# Swapping side chains on a minibinder for a Desulfotomaculum oxidoreductase domain

The starting design was a 91-residue minibinder that rested a helix and the edge of a strand against its target, a pyridine nucleotide-disulphide oxidoreductase dimerisation domain-containing protein from an unclassified Desulfotomaculum. All the structures and outcomes here came from computation, and none was measured in a lab.

Target sequence: MFGKTYAAAGMTERKASKEGFEIVTGRASTVDRHPKTLPDAGAIDLKLIFKTSGVLLGVQVTGGDSMGEMINVLGLAIQKGLTANELNTFQVAAHSLITSSPVNYPINAAALDALIK

Starting binder sequence: SLYFYAKDRPSIADIADNVLDFIELEPITGPLHVIVIDDNGNVIDFIAKLDGNTIILTDLDTGEVYVVDIDEDDEDAPVRNYRIFMRPLPN

Structure prediction before any mutation:
């Protein structure tokens, strides 16, 4: 394994600031917590960049195998103009919560982190 | 326009900006494979290398080499609809 991968959609913090947006960021880090998952499950480090109005401008994530699906979801969120409140209240399907996939938990947590600032 | 599809792809400055963002998140010492998916679904591949205060991007399709100063401002970059993925390459 040769280090973490990076996936991004929308703007970086630097780009958003240069475009004149006032921004707030939210961060979350997580690890797969499946009881039977012993291999490196891929730590995920997620950053969400919002306008101060709450609209999502950009996403950067580092981690492992599931980042493509996460960036696709968040890319769609950017295209639809979703907000931190909507991302914080986004519900994960019940079976996903039972199986303990961390994909959707980082999104809620990062959105909440931005909202409390 | 002669380069209408370039209008829908990220600028060289956008790609370099994402390389810098990745470096801030992870200590990167070797070249990166950069994969960009533009608004039309085209896949564009680069090799990125950091050389002092510059980022050197080589387009794997055309062989063109772009040199971007890390401190250079990008004044006219519109918001673009793309996805970018990066991974370290072995040396």

The binder's fifth strand paired with a target strand, with backbone hydrogen bonds from I84 to the target's A8 and from M86 to its Y6. Between them, F85 packed against the target's A7 and I71. The binder's second helix gathered N18, D21, F22 and L25 around that same Y6, while acidic residues on the helix and in a loop formed salt bridges with the target's R14, K15 and K18.

Each round changed the working design, the best one up to that point, and was judged against it.

## Round 1: D17Y+D73Q

With the starting design as the baseline, D17Y+D73Q lowered predicted affinity. The binder's D17, on the second helix, had hydrogen-bonded to the target's T12 and formed a salt bridge with R14, while D73 reached the target's K18 from a loop. The variant had no reliable pose to inspect. Both swaps removed a negative charge facing a positive patch, a plausible cost, though their shares could not be separated.

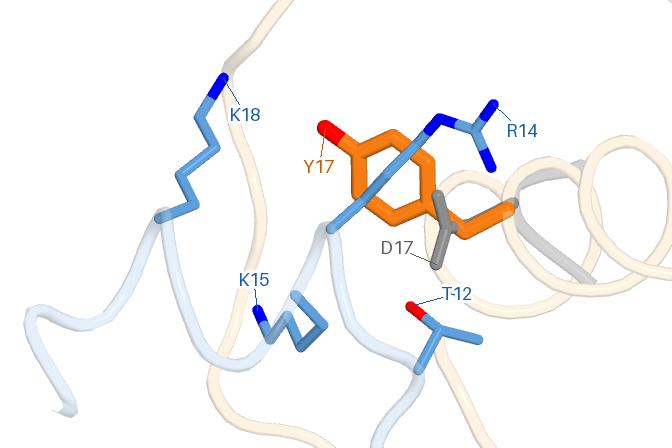
D17Y with the target's T12, R14, K15 and K18, showing the old side chain in gray, the new one in orange and target residues in blue. Dashes in these pictures mark polar contacts in a single prediction; the text counts only contacts that most of the models share.

## Round 2: N18L+M86L

Relative to the working design, N18L+M86L was predicted to bind far worse. Both binder positions had packed against the target's Y6, and N18 had also hydrogen-bonded to it. Leucine's side chain cannot make that bond, and it branches where methionine is slim and flexible. Either change might have mattered, but the complex was too uncertain to tell.

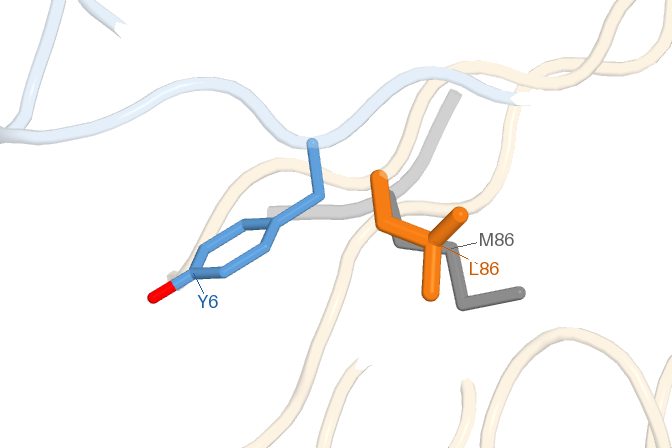
M86L beside the target's Y6.

## Round 3: L25D+M86I

The L25D+M86I variant's computed affinity decreased. The binder's helical L25 had packed on the target's Y6 and T62, and M86 had held Y6 from the strand. Neither replacement kept a steady contact. The binder shifted, also losing the packing of D21, F22 and E26 on the target's Q60, T5 and K4, respectively. A new charge near Y6 may have been unwelcome, but this pair alone could not show that.

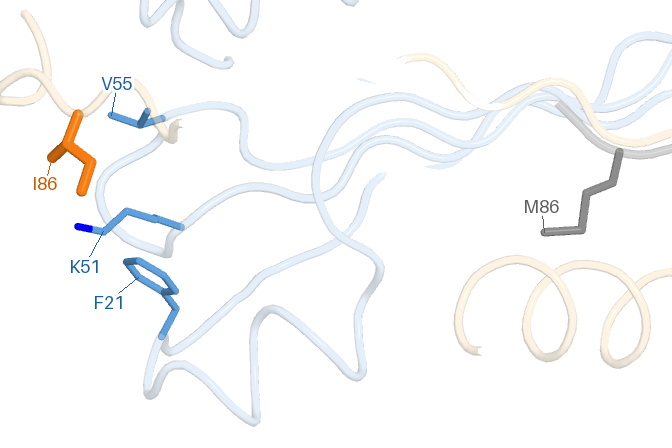
M86I with the old binder laid onto the new pose, near the target's F21, K51 and V55.

## Round 4: V19A+D76Y

The takeaway for V19A+D76Y was that predicted binding improved. The binder's helical position 19 made no steady target contact before or after. In the loop, D76 had made none either, but Y76 packed against the target's K15 and K18. Lysine has a long hydrocarbon stem that an aromatic ring can lie against, making the tyrosine the likelier contributor, although it was never tested alone. The binder's D21 lost its packing on the target's Q60. Both swaps entered the working design.

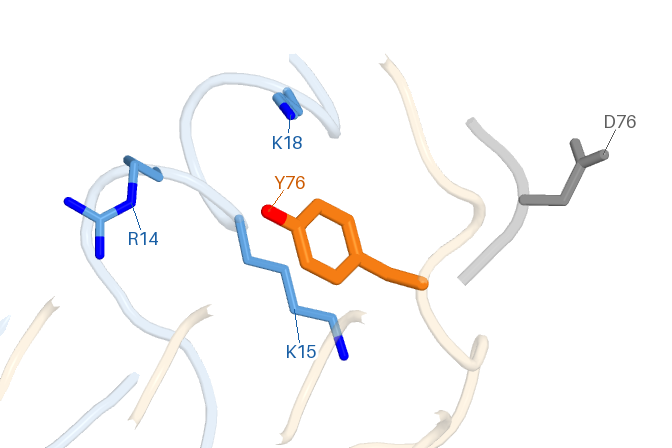
D76Y with the target's R14, K15 and K18, the old binder laid onto the new pose.

## Round 5: A77R+F85I

Against the updated baseline, A77R+F85I sharply lowered predicted affinity. The backbone of the binder's loop residue A77 had hydrogen-bonded to the target's K15, and F85 had covered the target's A7 and I71. No dependable pose emerged. Arginine brought positive charge toward a lysine, and isoleucine offered less surface to a hydrophobic patch, so both were reasonable suspects.

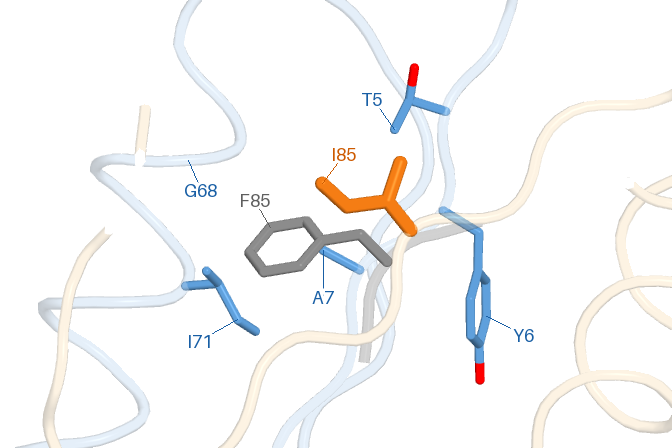
F85I among the target's T5, Y6, A7, G68 and I71.

## Round 6: E24D+M86E

Compared with the working design, E24D+M86E was expected to bind much more weakly. The binder's helical E24, initially paired with the target's R14, had no steady contact at this stage, whereas M86 still lay against the target's Y6. The variant could not be placed with confidence. Glutamate at 86 put a charge where a nonpolar chain had packed, and aspartate at 24 may also have weakened the helix.

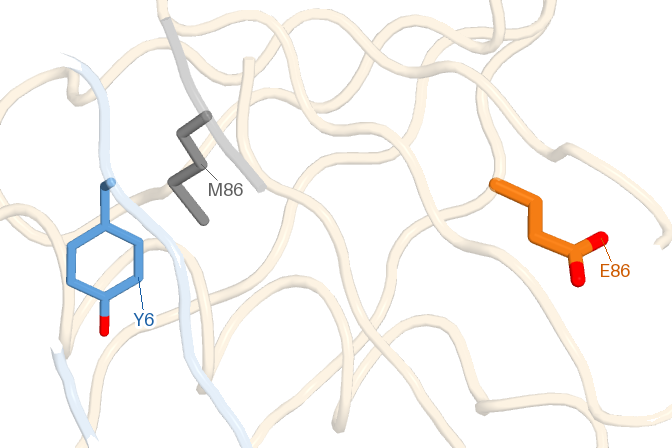
M86E by the target's Y6, with the variant laid onto the earlier design's pose.

## Round 7: F85W+M86Y

The F85W+M86Y variant's modelled affinity fell steeply. These neighbours on the binder's pairing strand had contacted the target's Y6, A7 and I71, and both became bulkier. Larger rings might have kept the backbones too far apart to hydrogen-bond, though without a trustworthy pose that remained a guess.

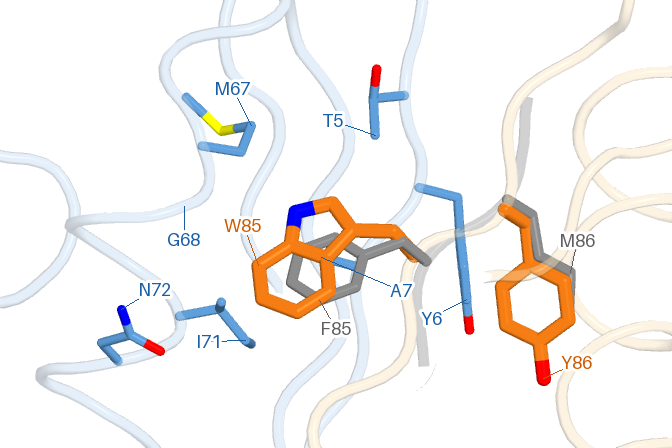
F85W+M86Y with the target's T5, Y6, A7, M67, G68, I71 and N72.

## Round 8: F22M

For F22M, the upshot was that predicted binding deteriorated badly. From the binder's helix, F22 had spanned the target's T5, Y6 and T62, but methionine held on to Y6 alone. As a single swap, this tied the loss to position 22. Being hydrophobic was apparently not enough, and the broad, rigid ring seemed to cover a surface that a thin chain could not.

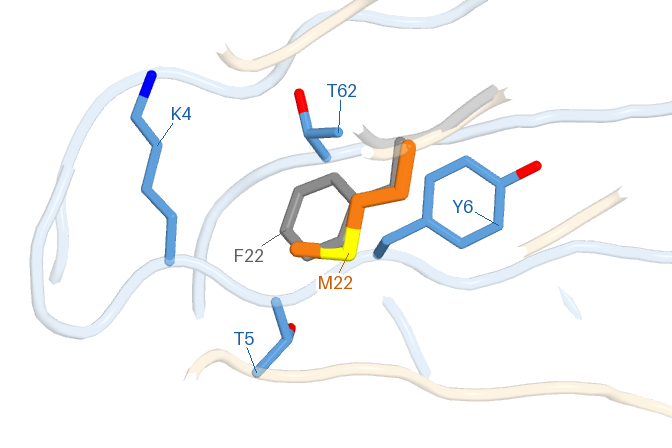
F22M with the target's K4, T5, Y6 and T62.

## Round 9: F85T+R87N

Taking the working design as the baseline, F85T+R87N greatly reduced computed affinity. On the binder's strand, F85 had packed on the target's A7 and I71, while R87 had only grazed T5. Neither new residue made steady contact. Losing the ring was the likelier cause, consistent with the isoleucine and tryptophan variants, though each of those also carried another swap.

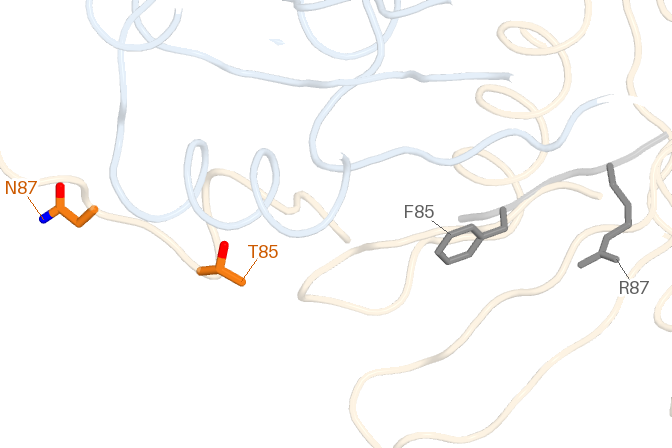
F85T+R87N with the old binder laid onto the new pose and no target residue close enough to draw.

## Round 10: D74Y+M86I

Relative to the working design, D74Y+M86I was predicted to bind better. The binder's loop residue D74 had no steady contact by then, and Y74 only brushed the target's K18. I86 preserved methionine's backbone hydrogen bond and packing with the target's Y6, while the binder's E26 lost a hydrogen bond to the target's T62.

Isoleucine is well suited to strands and may have steadied this one, but the contacts did not single out either swap. M86I had also appeared in round 3, so the loss there probably reflected L25D or the different background. D74Y and M86I were both carried forward.

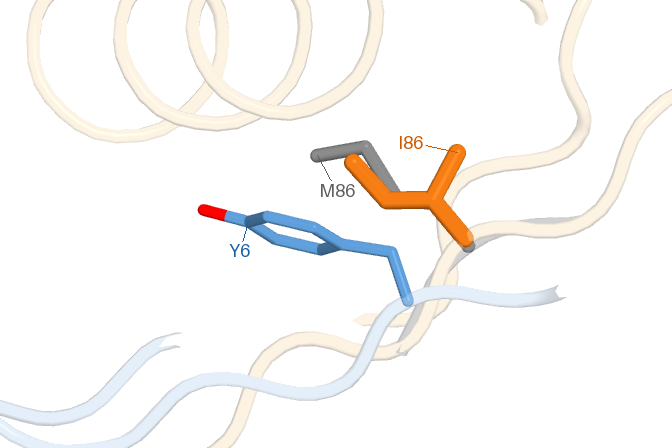
M86I next to the target's Y6.

## Round 11: N18I+L25T

The N18I+L25T variant's predicted affinity dropped heavily. The binder's N18 had hydrogen-bonded to and packed on the target's Y6, whereas I18 packed on A8 and T12 instead. T25 gave up leucine's contacts with the target's Y6 and T62. Elsewhere, the binder's F22 came off the target's T5 and T62, and R80 came off M11. As in round 2, the polar link from position 18 was gone. Both new residues also branch close to the backbone, which helices tend to dislike.

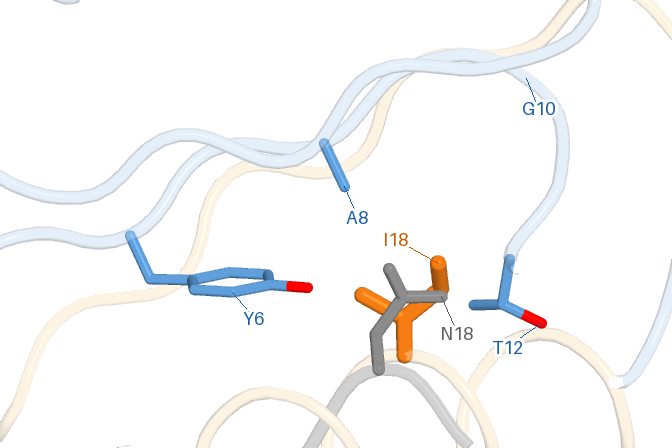
N18I with the target's Y6, A8, G10 and T12.

## Round 12: I84R

The verdict on I84R was a severe decline in expected binding. The binder's I84 had made a backbone hydrogen bond with the target's A8, and the variant yielded no convincing pose. Arginine has the same backbone groups, so the harm was presumably indirect. Its long, charged side chain may have disturbed the strand or the binder's own packing.

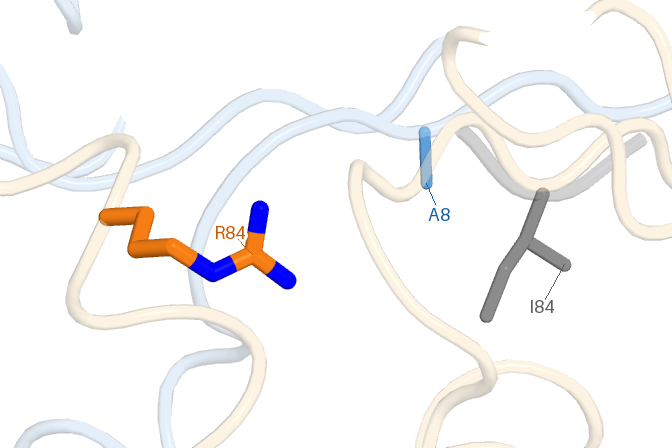
I84R near the target's A8, with the variant laid onto the earlier design's pose.

## Round 13: L25N

With the working design as the baseline, L25N raised predicted affinity. The binder's L25 had packed on the target's Y6 and T62, yet N25 made no steady contact. The binder's V79 gained packing on the target's M11, while R80 lost its contacts with M11 and E19, and Y82 lost a hydrogen bond to K15.

Those changes did not readily explain the gain. They did suggest that leucine's packing was dispensable, so its absence alone was an unlikely explanation for the aspartate and threonine results. L25N joined the working design.

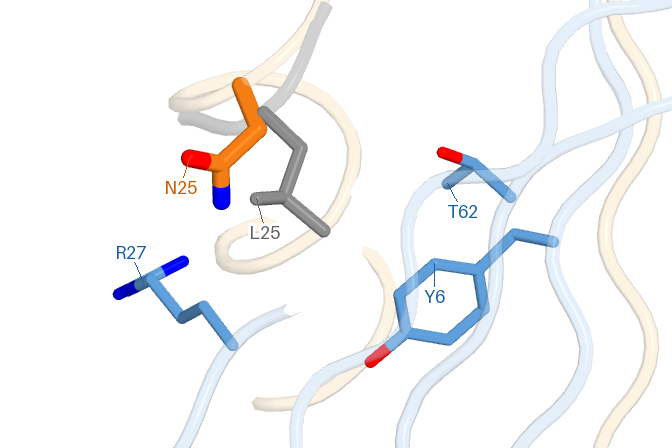
L25N with the target's Y6, R27 and T62.

## Round 14: V43E

Next to the working design, V43E was predicted to bind about the same. Position 43, on the binder's second strand, had no steady target contact as either residue, which probably explained the tolerance. The binder's Y82 regained its hydrogen bond to the target's K15 without evident benefit, and the swap was not kept.

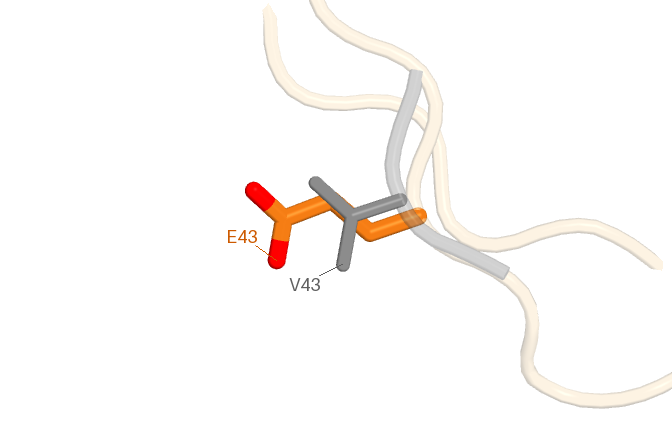
V43E, with no target residue near enough to draw.

## Round 15: I12M+L60I

The I12M+L60I variant's computed affinity was roughly maintained. These were conservative changes in the binder's second helix and a loop, and neither position touched the target steadily before or after. The binder's I70 gained a backbone hydrogen bond to the target's K18 and R83 gained packing on G75, while D73 lost its salt bridge to K18. The working design stayed as it was.

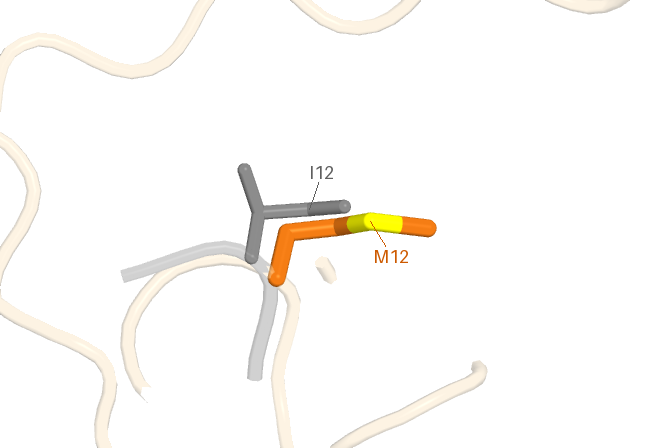
I12M, with no target residue within drawing range.

## Round 16: R9L+S11F

The takeaway for R9L+S11F was that modelled binding deteriorated. Neither of these binder loop positions had steady target contacts in either version. Farther away, E24 lost its salt bridge to the target's R14, and V79 and R83 lost packing on M11 and I71, though R83 gained a hydrogen bond to N72. Making the loop greasier may have altered how the adjoining helix sat.

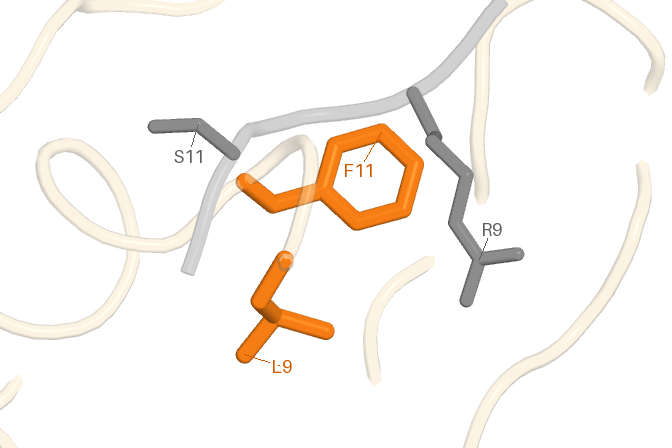
R9L+S11F with the old binder laid onto the new pose and no target residue nearby to draw.

## The final design

The best design overall came from round 13 and carried V19A+L25N+D74Y+D76Y+M86I. It was predicted to bind far better than the start, with a confidently modelled interface.

Final binder sequence: SLYFYAKDRPSIADIADNALDFIENEPITGPLHVIVIDDNGNVIDFIAKLDGNTIILTDLDTGEVYVVDIDEDYEYAPVRNYRIFIRPLPN

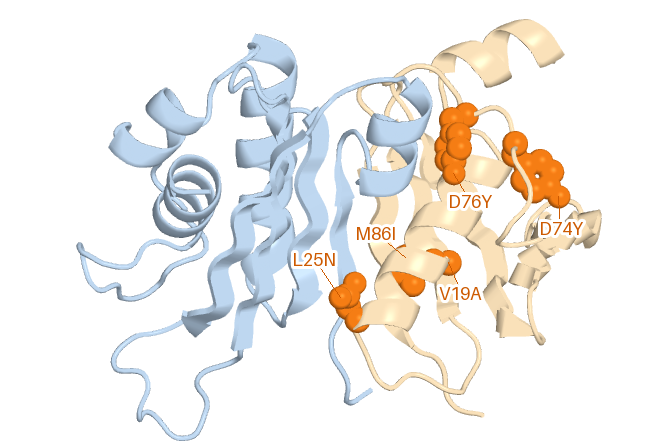
The whole final complex, with the target in pale blue, the binder in pale orange and side chains that differ from the start as orange spheres.

## What this target wants

The predictions favored a binder that paired with the target's Y6 and A8 through a strand carrying isoleucine at 84, phenylalanine at 85 and isoleucine at 86, where methionine also made the contacts. On the helix, they favored F22 spread across the target's T5, Y6 and T62, with N18 and D21 hydrogen-bonding to Y6. Position 25 did best as asparagine, without a steady contact of its own.

Facing the target's R14, K15, K18 and K47, the favored design kept the acidic D14, D17, D21, E24 and D73, and laid Y76 against K15 and K18.

The clearest things to avoid, according to single-swap predictions, were methionine in place of the ring at 22 and arginine at 84. Paired swaps more tentatively warned against resizing F85, putting charge or extra bulk at 86, making 18 hydrophobic, removing the acids at 17 and 73, adding arginine at 77, or placing hydrophobic residues at 9 and 11.